# Side-chain changes in a minibinder against a YCII-related protein

A methionine on one helix of the target, a YCII-related domain-containing protein from Actinomycetes, offered a flexible, nonpolar side chain to two helices of an 80-residue minibinder. All structures and outcomes described here were predicted by a model, and experiments might show otherwise.

Target sequence: MKTYLISLFSPDGPVPPEAELARIMADLEVVNADIRAAGGWVFAGGLAEQASATVVRAGADPLMTDGPFVESREHLGGLSIVQSDDYDVVLDWATRIAKATGLPIEVRPFQDQGRPGQAPTTQ

Starting binder sequence: SDSLFEAYRRIYRKRAAKKRERLRERGEPRDEAEVERGLEAAIAELKRRLDADDPKNFSPFDAVIDAIFLFDDFAYEYLS

Computed backbone of the complex, before any changes:
């Protein structure tokens, strides 16, 4: 069982028409339901706008600055954290999210921490 | 903006009504007052987030992502 970060990026661009928004929501509900039914759902959420971010750099003056870490035409807008025994299943979920939303999607595994001293999960 | 919020409000209500009907058809109706309270809370939270956005830094797709996950959380809690 491995954990993956699925990042959704927000491009610059116009808001889709209402009918398209409704289709996007319907298609994503199906993907999210499938993730939950597979037992793979951990967490998902949208992020506040980039300007609400604060960057902290120890030793810098100022220590804290407003804005995103990197300004870009496409920025991190939300994320989903999922679990699966099969990376190809995760890629299928991400592909379906990409097709549903038209957004760039990045899949990145968490480090597998099967190292000594990791407490066993209770079931 | 107000027109984007009203679009999502219509979408939320339409999708919630459809899910409630499906649950009713399956013999699994939910408490109508409880679902309505959850839906209104999700709509209110979406409005709060959209009102807080800075127009200079607002991406229309941030709102899409927010709206999707807010509805999904509501639907999972109240209509799953």
């Amino acid at each position: 069982m491995k954990t993956y970060l699925i990042s959704l990026f927000s491009p610059d661009g116009p808001v889709p028409p209402e009918a398209e928004l409704a289709r996007i929501m319907a298609d994503l509900e199906v993907v999210n339901a499938d993730i939950r039914a597979a037992g793979g759902w951990v967490f998902a959420g949208g992020l506040a706008e980039q300007a609400s971010a604060t960057v902290v750099r120890a030793g810098a003056d100022p220590l804290m600055t407003d804005g995103p870490f990197v300004e870009s035409r496409e920025h991190l807008g939300g994320l989903s954290i999922v679990q699966s025994d099969d990376y190809d299943v995760v890629l299928d979920w991400a592909t379906r999210i990409a097709k549903a939303t038209g957004l760039p999607i990045e899949v990145r595994p968490f480090q597998d921490q099967g190292r000594p001293g990791q407490a066993p999960t209770t079931q | 903006s107000d027109s984007l919020f009203e679009a999502y409000r219509r979408i939320y209500r339409k999708r919630a009504a459809k899910k409630r009907e499906r649950l009713r058809e399956r013999g699994e109706p939910r408490d109508e007052a409880e679902v309505e309270r959850g839906l209104e809370a999700a709509i209110a939270e979406l409005k709060r987030r959209l009102d807080a956005d800075d127009p200079k830094n607002f991406s229309p797709f941030d709102a899409v992502i927010d709206a999707i996950f807010l509805f999904d959380d509501f639907a999972y809690e109240y209509l799953s």

Each round made one change to the reference, meaning the best design up to that point. Changed residues always belong to the binder.

## The first helix and the end of the second

In round 1, following the change of Ile11 to Val, the complex showed impaired predicted binding. Ile11, on the first helix, had rested against target Glu18, Leu21, Ala22 and the methionine, Met25. The variant could not be placed reliably on the target, so its contacts were unknown. Valine is one carbon smaller and may have left this largely nonpolar patch underfilled.

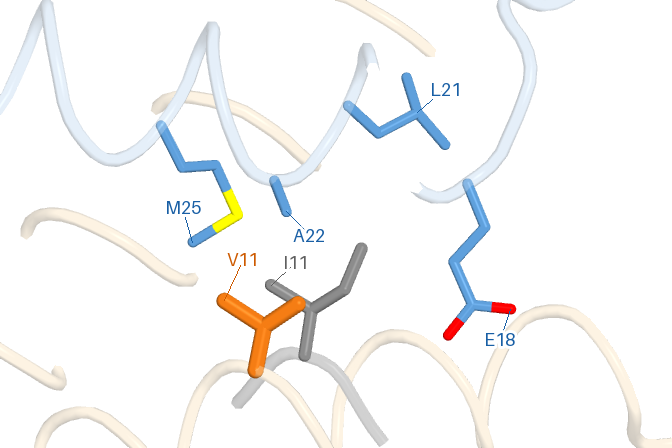
Ile11 to Val, overlaid on the earlier design's pose, with the old side chain in gray, the new one in orange, and target Glu18, Leu21, Ala22 and Met25 in blue. The close-ups each come from a single predicted structure, whose polar contacts are dashed; the description keeps to bonds found in a majority of the models.

In round 2, changing Ala52 to Ser kept the predicted affinity about level. Alanine, at the end of the second helix, had only grazed target Glu49, and serine found no consistent partner. Nonpolar contacts shifted elsewhere without apparent net effect, and Ala52 stayed.

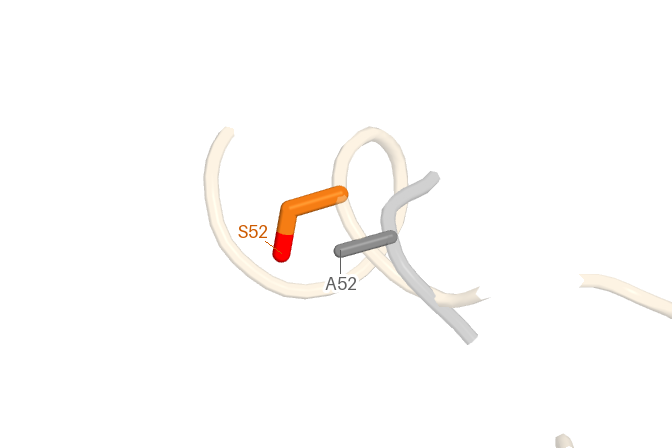
Ala52 to Ser, with no target residue near enough to be drawn.

Round 3 changed Lys19 to Arg, giving modelled binding that was probably indistinguishable from the reference. On the first helix, lysine had just reached target Glu29, whereas arginine lay against it and formed a salt bridge. Binder Asp62 lost a backbone hydrogen bond to target Ser10, possibly offsetting that gain. The change was not kept.

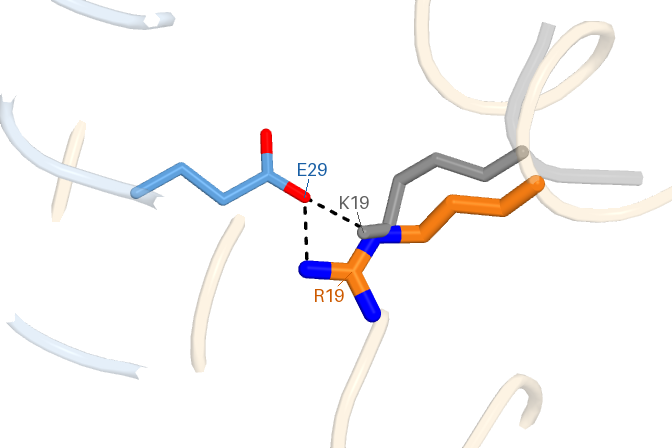
Lys19 to Arg beside target Glu29.

In round 4, Tyr8 to Leu was predicted to enhance affinity greatly. The first-helix tyrosine had touched target Leu21 and Met25, while leucine retained only Leu21, and some nonpolar contacts lapsed elsewhere. The contacts alone did not explain the gain. A compact side chain with no hydroxyl to bury may have suited this hydrophobic surface better, and leucine also favors helices. The variant became the reference.

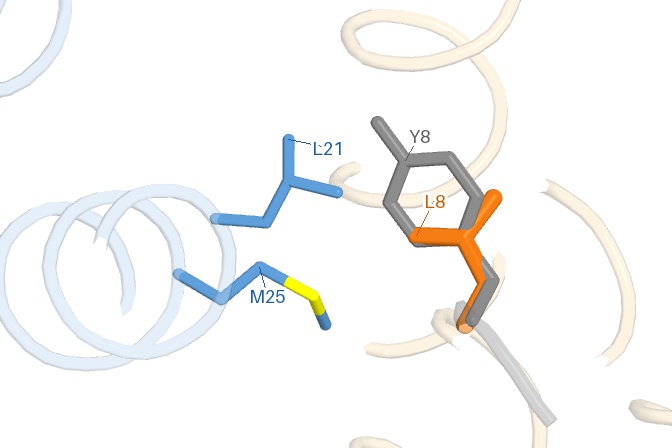
Tyr8 to Leu with target Leu21 and Met25.

In round 5, Leu4 to Met seemed unfavorable to predicted binding. Near the start of the first helix, leucine had lightly brushed target Val15 and Leu21. Methionine settled against Val15, and binder Lys19 gained a salt bridge with target Glu29, so the contacts gave no clear reason for the decline. Leu4 was retained.

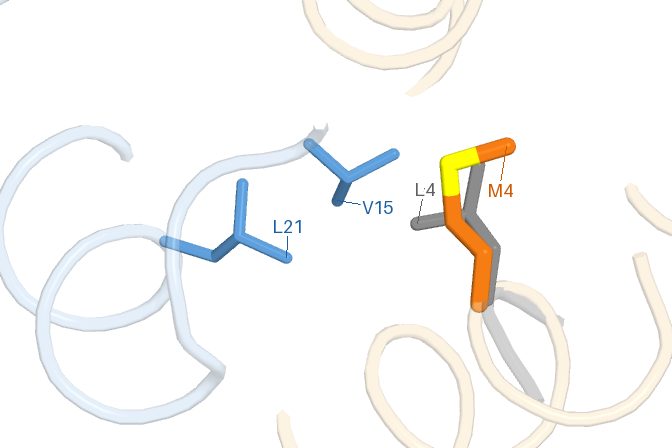
Leu4 to Met with target Val15 and Leu21.

## The connecting loop and the amino terminus

Following the change of Asp53 to Ser in round 6, the binder was expected to bind about as tightly as the reference. Asp53, in the loop before the third helix, had held its negative charge against target Glu49. Serine removed that pairing of like charges but hardly reached the glutamate. Relieving the repulsion was apparently insufficient, and the reference stood.

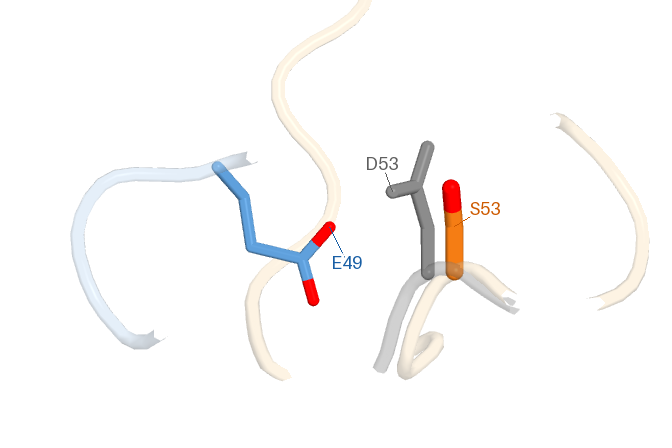
Asp53 to Ser beside target Glu49.

After Leu4 was changed to Ile in round 7, the modelled complex showed impaired binding. Like methionine, isoleucine made fuller contact with target Val15 than leucine had. Since both a flexible and a beta-branched replacement fared worse, leucine's shape or helix preference may have mattered more than that contact. The change was dropped.

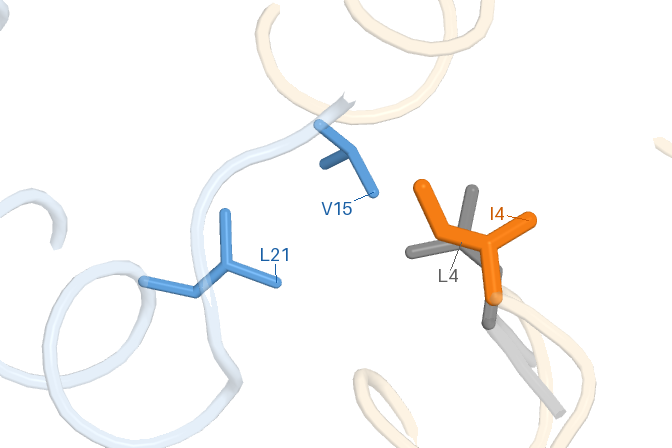
Leu4 to Ile with target Val15 and Leu21.

## The third helix and the residues leading into it

In round 8, changing Phe61 to Trp raised the predicted affinity. Near the start of the third helix, phenylalanine had sat among target Pro11, Pro16 and Leu103. Tryptophan kept these neighbors, added target Ser10 and Val15, and formed a hydrogen bond to the backbone of target Pro14. Its larger ring probably filled the site better while supplying a donor that phenylalanine lacks. The salt bridge from binder Lys19 to target Glu29 also appeared, and Trp61 was carried forward.

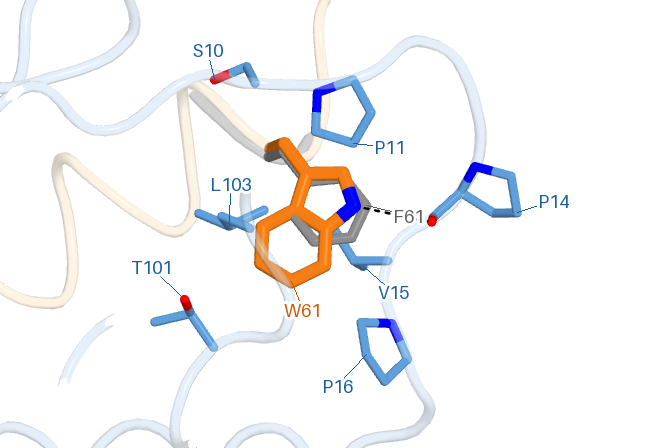
Phe61 to Trp among target Ser10, Pro11, Pro14, Val15, Pro16, Thr101 and Leu103.

Round 9 changed Ala52 to Asp, leaving computed binding probably no different from the reference. Neither side chain engaged the target consistently. As with serine, the position seemed too peripheral to matter, and alanine remained.

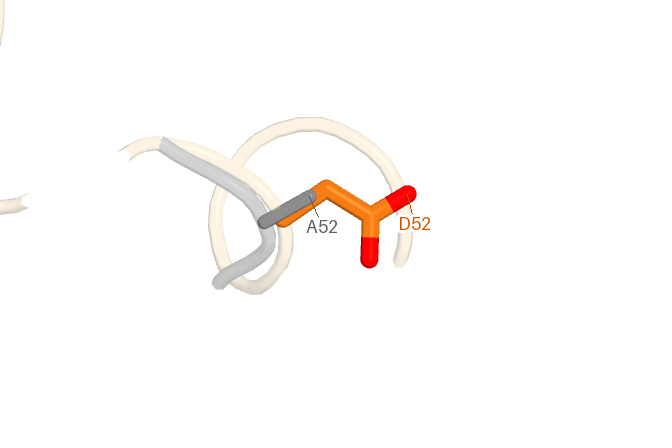
Ala52 to Asp, with no target residue within drawing distance.

In round 10, Asp54 to Asn was predicted to preserve affinity. Both loop residues formed a hydrogen bond to target Glu49 through their backbone, which may explain why removing the side-chain charge mattered little. Asp54 stayed.

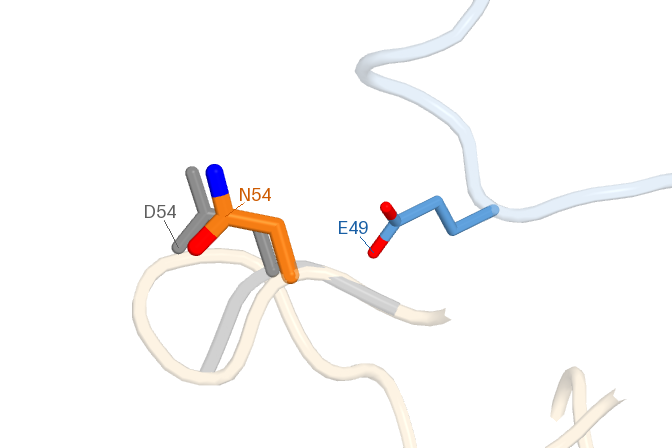
Asp54 to Asn beside target Glu49.

In round 11, Tyr76 to Met appeared inconsequential for modelled binding. Late in the third helix, either side chain leaned on target Arg36, suggesting that this contact did not require an aromatic ring. The reference was unchanged.

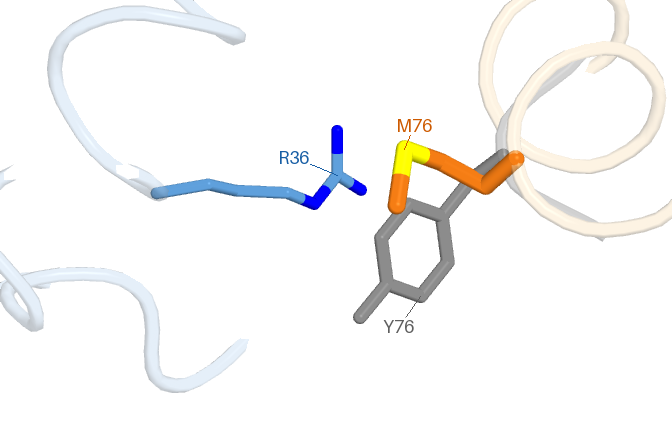
Tyr76 to Met beside target Arg36.

Following the change of Asp53 to Arg in round 12, the binder was expected to bind more tightly. Where aspartate had faced target Glu49 with a like charge, arginine formed a salt bridge, along with a hydrogen bond to the backbone of target Leu47. Binder Asp66 also came against target Gly46. Because serine had removed the charge without benefit, the gain probably arose from the new attractions. Arg53 entered the reference.

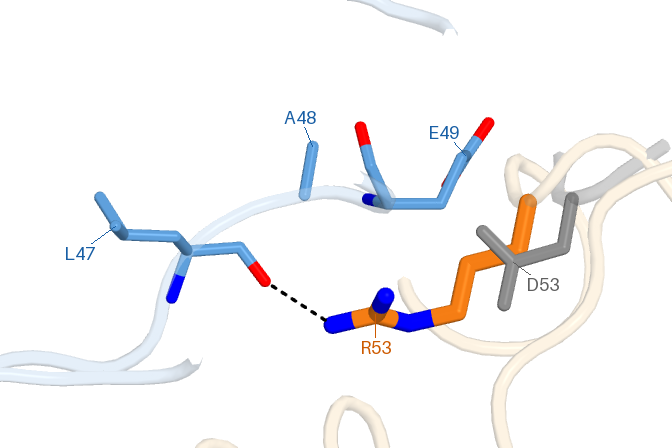
Asp53 to Arg with target Leu47, Ala48 and Glu49.

## The contact faces of the first and third helices

With Arg15 changed to Leu in round 13, the complex showed improved predicted binding. The first-helix arginine had touched target Ala26 and formed a salt bridge with target Glu29. Leucine gave up the bridge and lay across target Met25 and Ala26. Met25 also gained contact with binder Leu8 while losing binder Phe71. Nonpolar coverage here was plausibly worth more than the charge pair, particularly as binder Lys19 still paired with Glu29. Leu15 was kept.

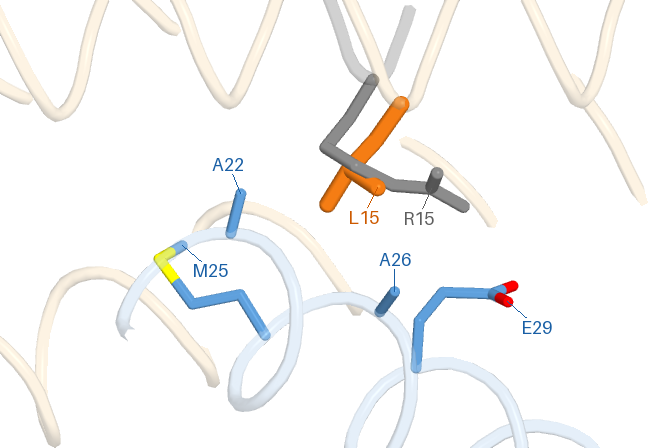
Arg15 to Leu with target Ala22, Met25, Ala26 and Glu29.

In round 14, changing Trp61 to Asp sharply lowered the predicted affinity. Aspartate still touched target Ser10 and formed hydrogen bonds to the backbone of target Asp12 and Gly13. However, it lost the ring's contacts with target Pro11, Val15, Pro16 and Leu103, and the bond to Pro14. The new polar bonds apparently could not compensate for a small, charged group in a mostly nonpolar site. Trp61 was retained.

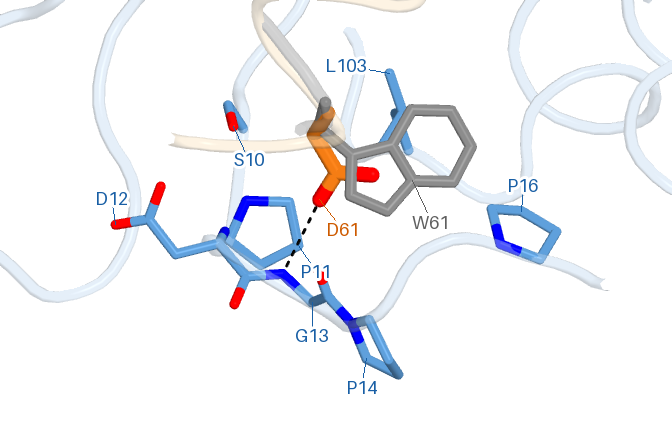
Trp61 to Asp among target Ser10, Pro11, Asp12, Gly13, Pro14, Pro16 and Leu103.

Round 15 changed Tyr12 to Trp, and predicted binding was probably on a par with the reference. Tyrosine had rested on target Met25 from the first helix, whereas tryptophan only skimmed it, and binder Leu8 lost touch with it. A regained backbone hydrogen bond from binder Asp54 to target Glu49 may have compensated. The larger ring was not adopted.

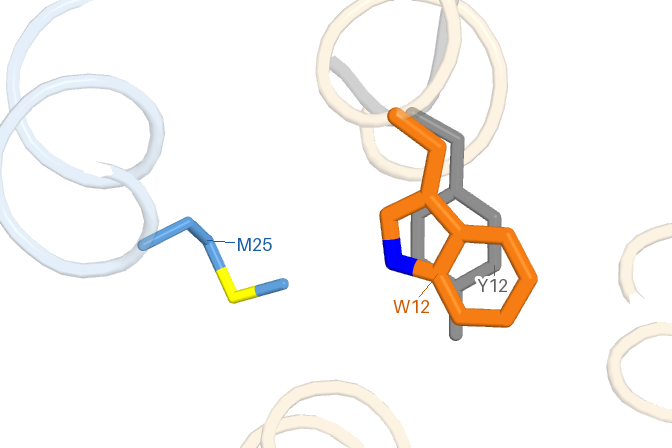
Tyr12 to Trp beside target Met25.

In round 16, Ala7 to Ile was predicted to leave affinity about the same. Both residues met target Glu18 from the first helix, and the extra nonpolar bulk found no new partner. Binder Asp2 also came close to the like-charged Glu18, without evident net cost. Ala7 stayed.

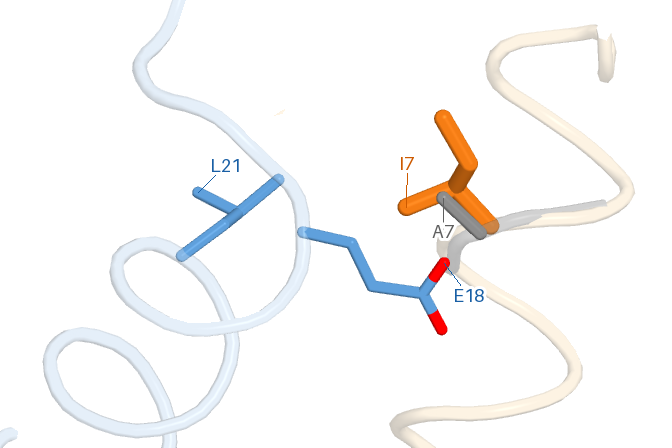
Ala7 to Ile with target Glu18 and Leu21.

## The interface as a whole

The best design was the reference set in round 13. It combined Tyr8 to Leu, Phe61 to Trp, Asp53 to Arg and Arg15 to Leu. Its interface was modelled with confidence, and its predicted binding was far better than that of the starting design.

Final binder sequence: SDSLFEALRRIYRKLAAKKRERLRERGEPRDEAEVERGLEAAIAELKRRLDARDPKNFSPWDAVIDAIFLFDDFAYEYLS

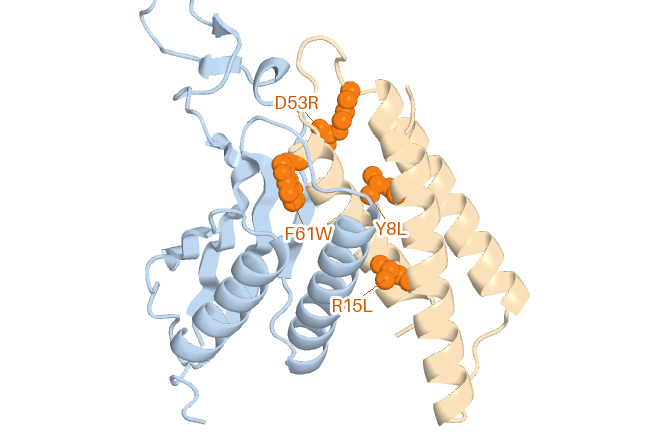
The final complex, with the target in pale blue, the binder in pale orange, and side chains that differ from the start as orange spheres.

The predictions favored a nonpolar first-helix face against target Leu21, Ala22, Met25 and Ala26, with leucine at binder positions 8 and 15 and isoleucine at 11. At position 61 they favored a large aromatic side chain able to donate a hydrogen bond to the target's proline-rich loop. At 53 they favored a long, positive side chain facing target Glu49.

The rest of the third helix supplied nonpolar contacts through Val64, Ile65, Ile68 and Phe69. Binder Asp62 formed hydrogen bonds with target Ser10 and His75, and binder Asp72 and Asp73 paired with target Arg36. These positions were never varied, so their preferences remained untested. The replacements tried at binder positions 7, 12, 19, 52, 54 and 76 made little difference. The predictions argued against shortening Ile11 to valine, exchanging Leu4 for methionine or isoleucine and, most strongly, replacing the ring at 61 with a small acidic side chain.